# Fitting a nanobody to a charged, partly hydrophobic protein surface

The site on this target, the bacterial plasmid maintenance system killer protein, poses a problem of mixed chemistry. Its largely helical surface presents aromatic and aliphatic side chains together with a group of acids and several basic residues. A binder has to cover the nonpolar parts without stranding charges away from water or a partner.

Target sequence: MKIRNVIHKGLRRFIEEDDASGLQSAFVPKLRRIISFLQDMEQEEELRTVPSWKAHQLTGDRKGTWSLFVTKNWRLTFRIDRTEIEIIDLDYEDYH

Starting nanobody: EVQLVESGGGVVQPGGSLRLSCAASGFNISEVFMSWVRQAPGKGPEWVSWIFHGGKHIFYADSVKGRFTISRDNSKNTLYLQMNSLRPEDTALYYCATDLDGEEDYWSSSQGTLVTVSS

Computed backbone of the complex, before any changes:
């Protein structure tokens, strides 16, 4: 799916310029794998095919937002525009 | 007792071919993410190819795209890397890795398999 926009500055630079300087180096390989998958996937149901990502949709104020496990402290979050079939508001969040 | 055991490395001339194997035990490779990683002398690790469970999504680093092919045989629980048109810069220690627990990649307790490409 096309990634329309990225909120996290370091992640945006990594995706757009292949510049990982805004990310912790230990997690760059895992982030690259997840981003590659997101760019190649055709249907949002494919997110659940990788059990280690613990893919789920958030509830409450963030209803409809997908969350993927990166580390115990970090998540990738995004929404999917089902009309355009695009990923929107891709963010890399500190989980506490 | 999760184990990954790499084999198939050796010395080959530029333009040559090798096939690496990664025999897995303690889990099913069809149910997890699998990757090939290489580390050249004096360099950090480079993820060269990865395959997601289900086999639909397969990726290559630009440095090996078109020359290397990742595959797996689920009946043998074994991951492969077919390496063609080898270059001196492909010289490295090769090992396989997986994402079993979601926090860190899990890789071989062995030393990997050495590929040397030299004239």
């Amino acid at each position: 799916m096309k990634i329309r926009n990225v909120i996290h500055k370091g992640l945006r630079r990594f995706i757009e310029e292949d510049d990982a300087s805004g990310l912790q180096s230990a997690f760059v390989p895992k982030l690259r794998r997840i981003i590659s998958f997101l760019q190649d996937m055709e249907q949002e149901e494919e997110l659940r095919t990788v059990p280690s990502w613990k893919a789920h949709q958030l509830t409450g104020d963030r209803k409809g937002t997908w969350s993927l496990f990166v580390t115990k402290n970090w998540r990738l979050t995004f929404r999917i525009d089902r009309t355009e079939i695009e990923i929107i508001d891709l963010d890399y969040e500190d989980y506490h | 007792e999760v184990q990954l055991v790499e084999s198939g490395g050796g010395v080959v001339q530029p333009g040559g071919s090798l096939r690496l194997s990664c025999a897995a035990s303690g889990f099913n490779i069809s149910e997890v993410f699998m990757s090939w990683v290489r580390q050249a002398p004096g360099k950090g690790p480079e993820w060269v190819s990865w395959i997601f469970h289900g086999g639909k999504h397969i990726f290559y680093a630009d440095s090996v795209k078109g020359r290397f092919t990742i595959s797996r045989d689920n009946s043998k629980n074994t991951l492969y890397l077919q390496m063609n048109s080898l270059r001196p810069e492909d010289t490295a220690l090769y090992y396989c890795a997986t994402d079993l627990d979601g926090e860190e990649d899990y890789w071989s307790s062995s030393q990997g398999t050495l590929v040397t490409v030299s004239s």

All the structures and binding outcomes here come from computation, and none has been measured. Residues are numbered sequentially along each chain, not by an antibody scheme. Edits are always in the nanobody, and each variant is built on and compared with the incumbent, the best design so far.

## F59->Y

Binder F59 lies against target S36 and D40, and this edit adds a hydroxyl to its ring. The change is predicted to impair binding. Y59 keeps those contacts and even hydrogen-bonds to D40, so the contacts alone do not explain the loss. The starting design stays.

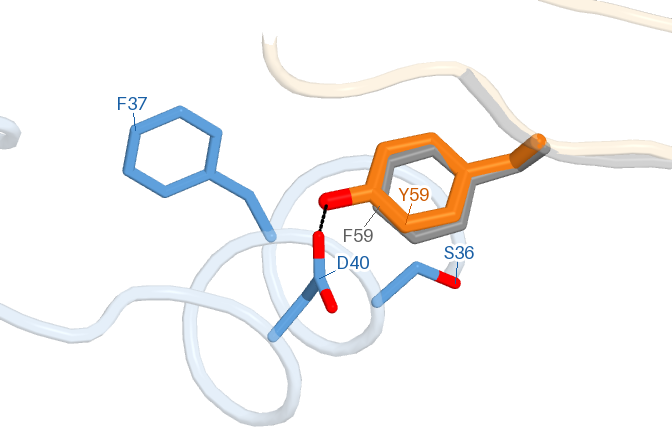
F59->Y beside target S36, F37 and D40, with the old side chain gray, the new one orange and target residues blue. Throughout, dashed lines are the polar contacts of just the one model drawn; the description keeps to bonds found in a majority of the models.

## N28->T, H53->F and H57->N

Binder N28 has no persistent partner. H53 touches target T49 and V50 and hydrogen-bonds to the T49 backbone, while H57 rests on target F37, D40 and M41 and hydrogen-bonds to D40 and E46. Together the edits are predicted to impair binding severely. No reliable complex emerges; losing the histidines' hydrogen bonds is a plausible cause.

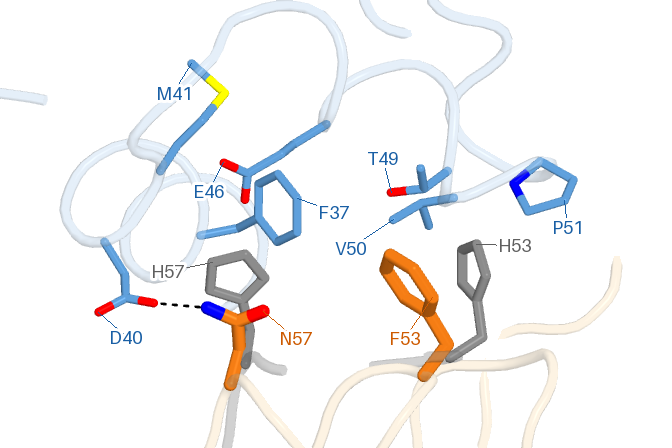
H57->N and H53->F with target F37, D40, E46, T49 and V50.

## F59->Q

Glutamine replaces the ring that covers target S36 and D40. This is predicted to impair binding. Q59 only grazes those residues, and although binder W50 gains contact with S36, contacts elsewhere with target P29, M41 and K72 disappear. A flexible amide probably supports this surface less well than a flat ring.

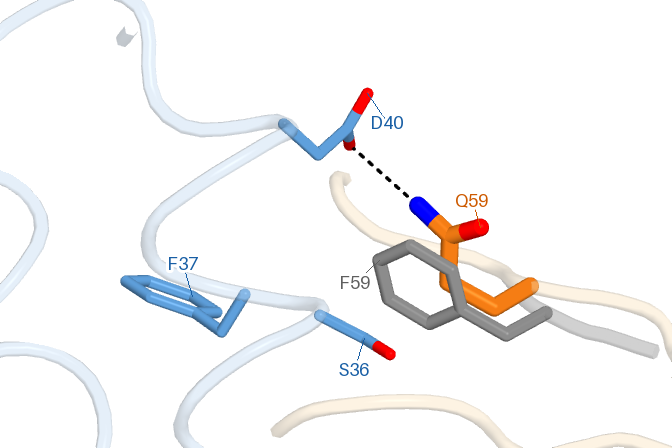
F59->Q near target S36, F37 and D40.

## F33->D, F59->N and D99->S

Binder F33 leans on target R33, and F59 on target S36 and D40. D99 forms a salt bridge with target K30 and a hydrogen bond with target S52. The combination is predicted to impair binding greatly, and the nanobody cannot be placed with confidence. Aromatic packing and a charge pair go at once, so blame cannot be divided.

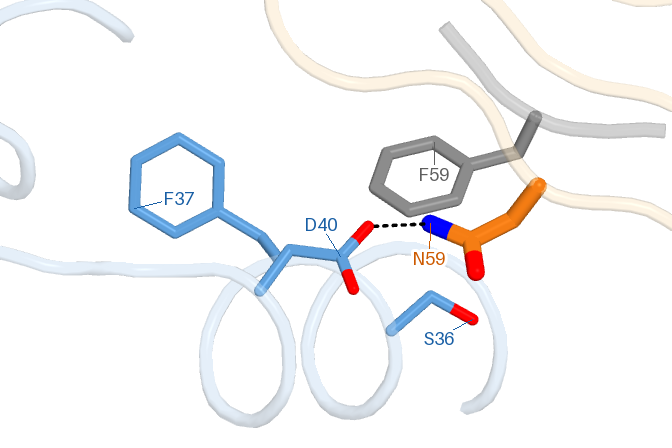
F59->N alongside target S36, F37 and D40.

## E31->K, F33->Q and H57->R

Binder E31 just brushes target P51, F33 lies against target R33, and H57 engages target F37, D40, M41 and E46. These edits are predicted to improve binding, and the variant becomes the incumbent.

K31 remains peripheral, while Q33 hydrogen-bonds to target R33, which binder W47 now also touches. R57 keeps the histidine's packing, bonds to the target D40 backbone and forms salt bridges with D40, E42 and E46, as binder K56 loses its own bridge to E46. Better polar pairing may explain the gain, but no single edit can claim it.

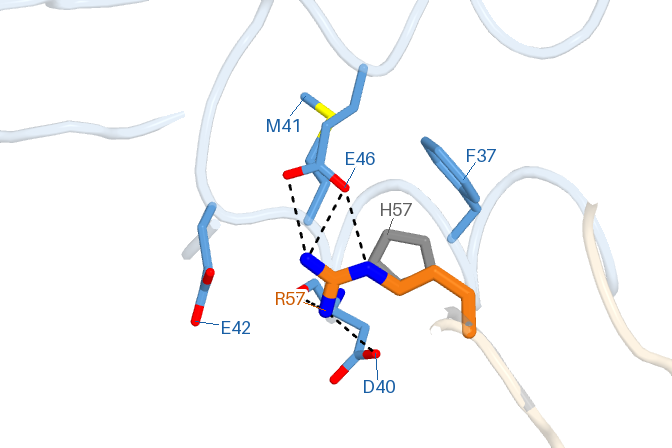
H57->R among target F37, D40, M41, E42 and E46.

## D101->T, G102->D and E104->D

In the binder's third hypervariable loop, D101 skims target S52 and K54, the G102 backbone hydrogen-bonds to target K30, and E104 has no lasting contact. The set is predicted to impair binding. D102 gains a salt bridge to target K54 but loses the K30 bond, while T101 and D104 contribute little or no contact. The new charge pair may not repay the lost backbone interaction.

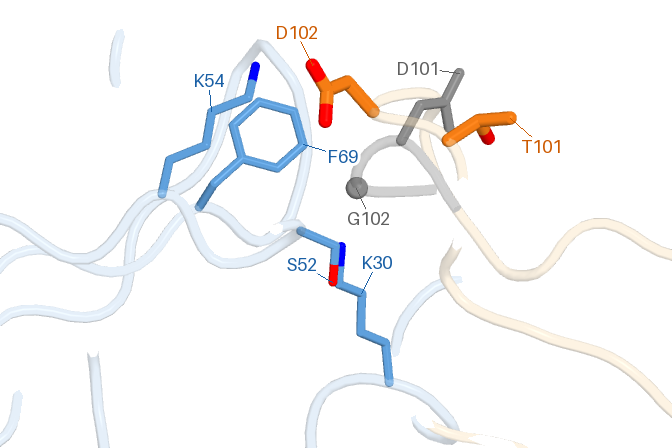
G102->D and D101->T with target K30, S52, K54 and F69.

## R57->E, F59->T and G102->D

Binder R57 pairs with target D40, E42 and E46, F59 covers target S36, F37 and D40, and G102 bonds to target K30. Changing them together is predicted to impair binding sharply. There is no trustworthy pose to inspect, though a glutamate facing the target's acids is a likely source of repulsion.

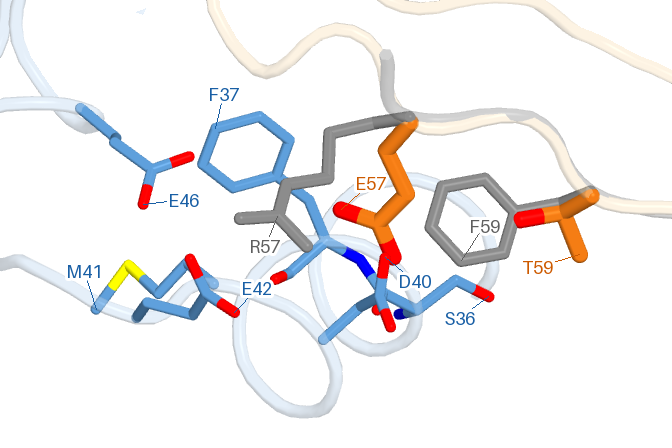
R57->E and F59->T, overlaid on the incumbent's pose, with target S36, F37, D40, E42 and E46.

## Q33->F, H53->R and R57->H

Binder Q33 hydrogen-bonds to target R33, H53 to the target T49 backbone, and R57 pairs with the acidic cluster. The variant is predicted to impair binding by a wide margin. The nanobody shifts, and binder G102 loses target K30. F33 and H57 recover most of their original contacts, but R53 scarcely reaches T49. The lost hydrogen bonds at binder positions 33 and 53 may both matter.

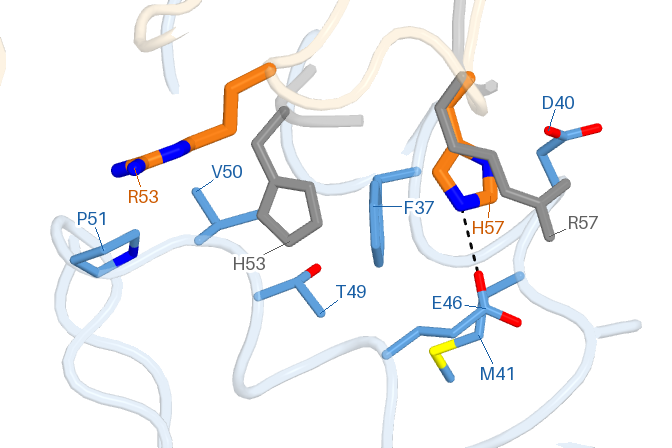
R57->H and H53->R with target F37, D40, E46, T49 and V50.

## E104->Q

Binder E104 makes no sustained contact with the target, and glutamine removes its charge while keeping its shape. The edit is predicted to impair binding. Q104 is equally unengaged, yet binder R57 loses target M41 and E42. Nothing local explains this, though longer-range electrostatics could contribute.

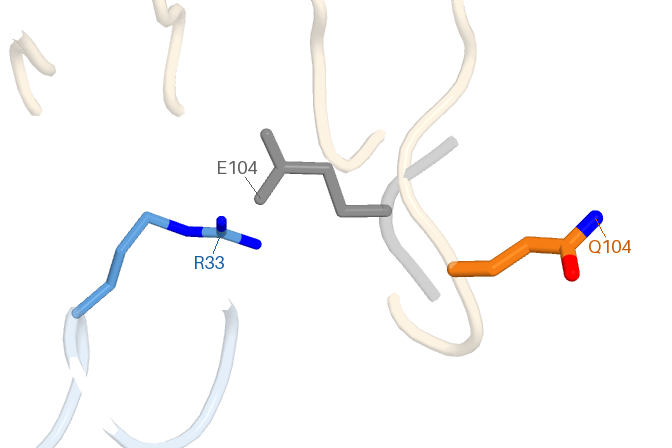
E104->Q shown with target R33.

## Q33->F, H53->F and R57->N

These edits replace the binder side chains that bond to target R33, the T49 backbone and the acidic cluster, respectively. They are predicted to impair binding heavily, leaving no dependable docking arrangement. Phenylalanine cannot supply the hydrogen bonds, nor asparagine the salt bridges, so the likely cause is a broad loss of polar pairing.

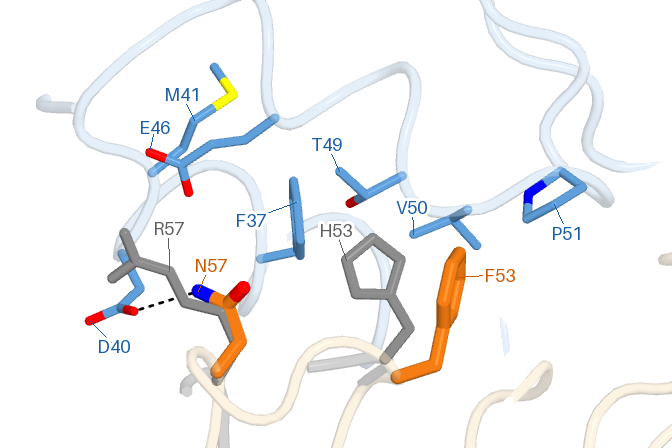
R57->N and H53->F near target F37, D40, E46, T49 and V50.

## H53->R, G54->E and G102->D

Binder H53 bonds to the target T49 backbone, G54 has no regular partner, and G102 bonds to target K30. This combination is predicted to impair binding strongly. R53 now lies against target P51, E54 finds no partner, and D102 pairs with target K54. Binder Q33 and R57 also lose their links to target R33 and E42, respectively, suggesting that the disturbance spreads.

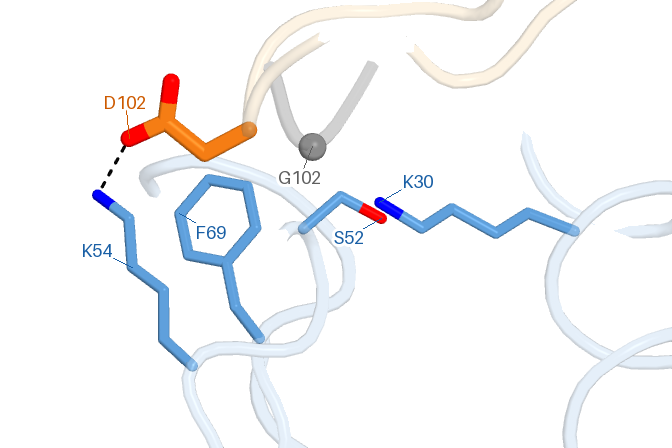
G102->D with target K30, S52, K54 and F69.

## R57->L

Binder R57 combines packing against target F37 and M41 with salt bridges to D40, E42 and E46. Leucine in its place is predicted to impair binding severely. L57 touches only target S36 and F37, the pose moves, and binder Q33 and W47 lose their contacts. Hydrophobic bulk seems insufficient at a position where the target's acids need a hydrogen-bond donor.

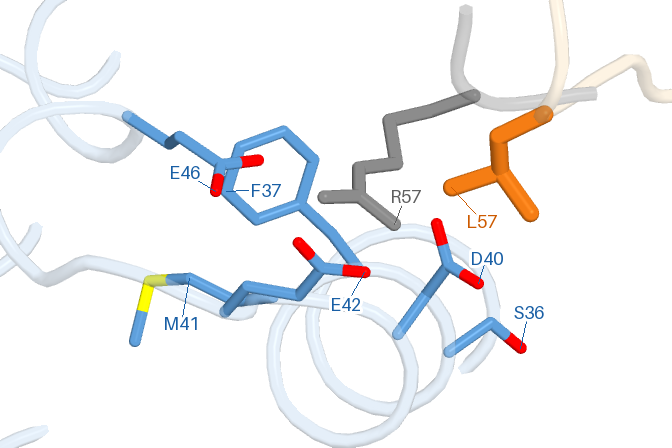
R57->L amid target S36, F37, D40, M41, E42 and E46.

## F52->Y, L100->V and E103->V

Binder F52 nestles against target F37, V50 and W53, whereas L100 and E103 only brush target S52 and K72, respectively. The edits are predicted to impair binding greatly, and the complex is left uncertain. Putting a hydroxyl into a nonpolar patch could be costly, although the valines may share responsibility.

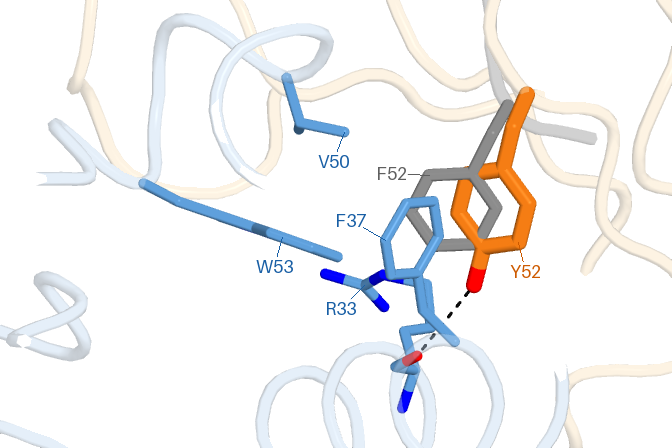
F52->Y with target R33, F37, V50 and W53.

## D99->Y

In the incumbent, binder D99 hydrogen-bonds to target S52. Exchanging it for tyrosine is predicted to impair binding drastically. Without a credible pose, crowding by the ring cannot be distinguished from loss of the carboxylate.

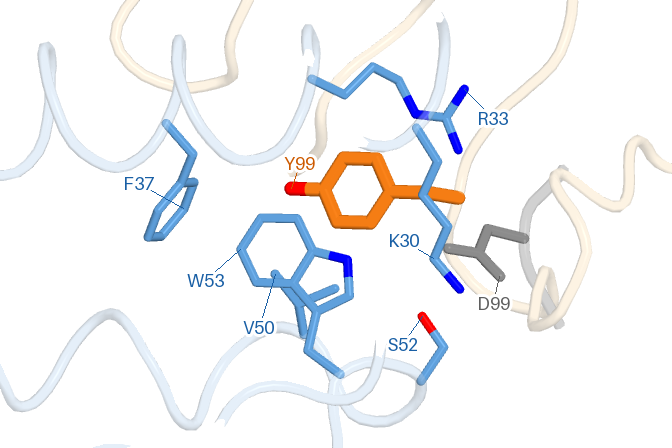
D99->Y with target K30, R33, S52 and W53.

## D99->T

The same aspartate, partner of target S52, now becomes a small polar threonine. This too is predicted to impair binding severely, again with no well-defined complex. Bulk alone therefore seems an inadequate explanation, and the carboxylate's charge or geometry probably matters near target K30 and S52.

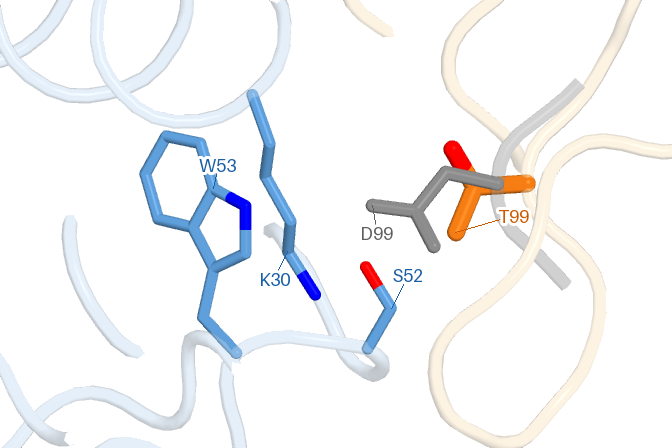
D99->T beside target K30, S52 and W53.

## F52->L

Leucine keeps binder position 52 nonpolar but removes the ring that meets target F37, V50 and W53. The swap is predicted to impair binding greatly. L52 retains F37 and V50 but misses W53, and binder R57 loses target M41 and E42, while binder Q33 and D99 gain contacts with target S52. The patch appears to need the reach and flat face of phenylalanine.

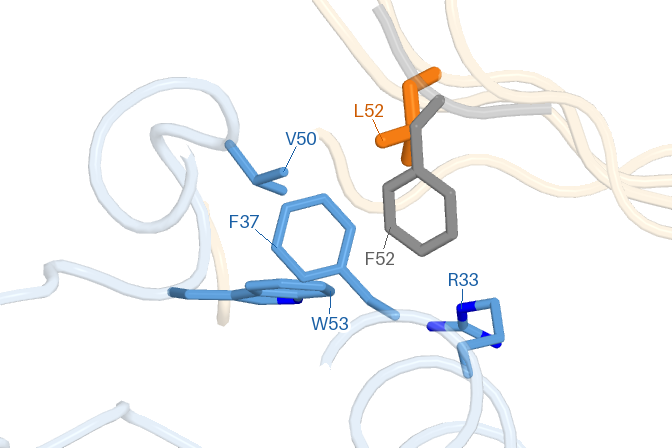
F52->L with target R33, F37, V50 and W53.

## R57->H

Binder R57, salt-bridged to target D40, E42 and E46, returns to histidine while K31 and Q33 stay. The reversion is predicted to improve binding, making this variant the incumbent.

H57 keeps the packing against target F37, D40 and M41 and hydrogen-bonds to D40 and E46, and binder K56 regains its salt bridge to E46. The compact ring may share the acids with K56 better than arginine does. By implication, the earlier gain comes from E31->K, F33->Q or both.

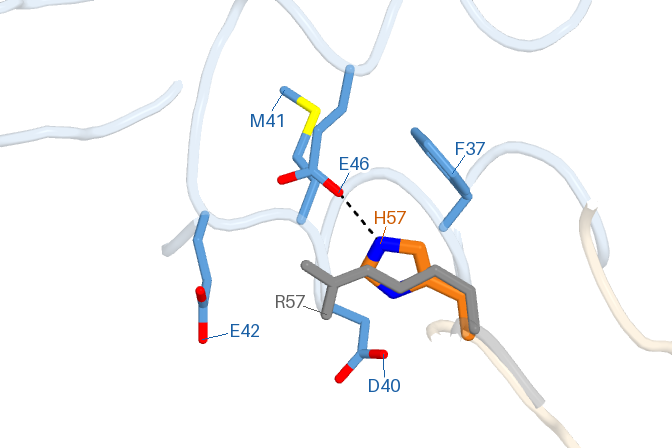
R57->H among target F37, D40, M41, E42 and E46.

## F52->G, D99->T and E103->V

In this incumbent, binder F52 contacts target R33, F37, V50 and W53, D99 pairs with target K30, and E103 rests on target F69. Replacing them is predicted to impair binding profoundly. No convincing pose results, consistent with the single edits at positions 52 and 99; the part played by V103 is unknown.

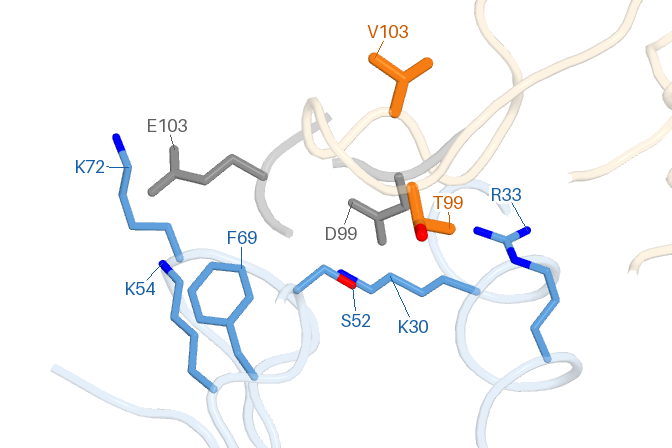
D99->T and E103->V, superimposed on the incumbent's pose, with target K30, S52, F69 and K72.

## Q33->F, H53->F and E103->D

Binder Q33 hydrogen-bonds to target R33, H53 now only grazes target T49, and E103 touches target F69. The variant is predicted to impair binding sharply. F33 lies against R33, F53 spreads over target T49, V50 and P51, and D103 leaves F69 to skim target K30. Binder W47, W50 and F52 lose their links to target R33, S36 and V50, respectively, so added packing at the edge may come at the centre's expense.

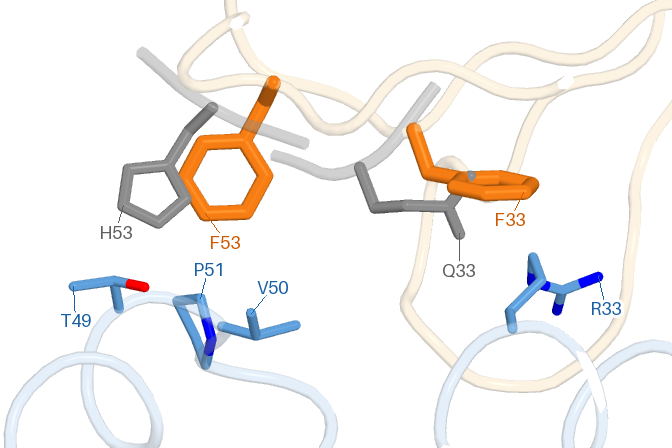
H53->F and Q33->F with target R33, T49, V50 and P51.

## The final design and what the target wants

The best design overall is: EVQLVESGGGVVQPGGSLRLSCAASGFNISKVQMSWVRQAPGKGPEWVSWIFHGGKHIFYADSVKGRFTISRDNSKNTLYLQMNSLRPEDTALYYCATDLDGEEDYWSSSQGTLVTVSS

It differs from the start only by E31->K and F33->Q, which together are predicted to improve binding greatly, and its interface is modelled with confidence.

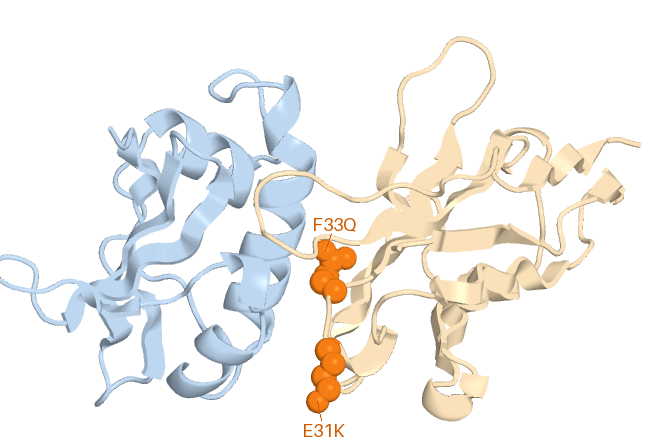
The whole final complex, with the target pale blue, the binder pale orange and the side chains from E31->K and F33->Q as orange spheres.

The predictions favor aromatic packing surrounded by well-matched polar groups. Binder position 52 prefers phenylalanine to leucine against target F37, V50 and W53, and position 59 prefers it to tyrosine or glutamine over target S36, F37 and D40. Binder W47 and W50, never edited, extend the contact along target P29, R32, R33 and S36.

Facing target D40, E42 and E46, the favored arrangement is a hydrogen-bond donor at binder position 57, histidine ahead of arginine, with K56 beside it. On the basic side, target K30 takes the binder's D99 carboxylate and G102 backbone, while target R33 takes binder Q33 and D105. Q33 is a likelier source of the predicted gain than the peripheral K31, though no variant separates them.

The predictions argue against leucine at binder position 57, replacing the acid at 99, and neutralizing E104 despite its lack of a direct partner. They also suggest keeping H53, G102 and E103, with less certainty, because those change only alongside other edits. An added hydrogen bond or salt bridge is not enough in itself, and is best judged by what happens to the rest of the interface.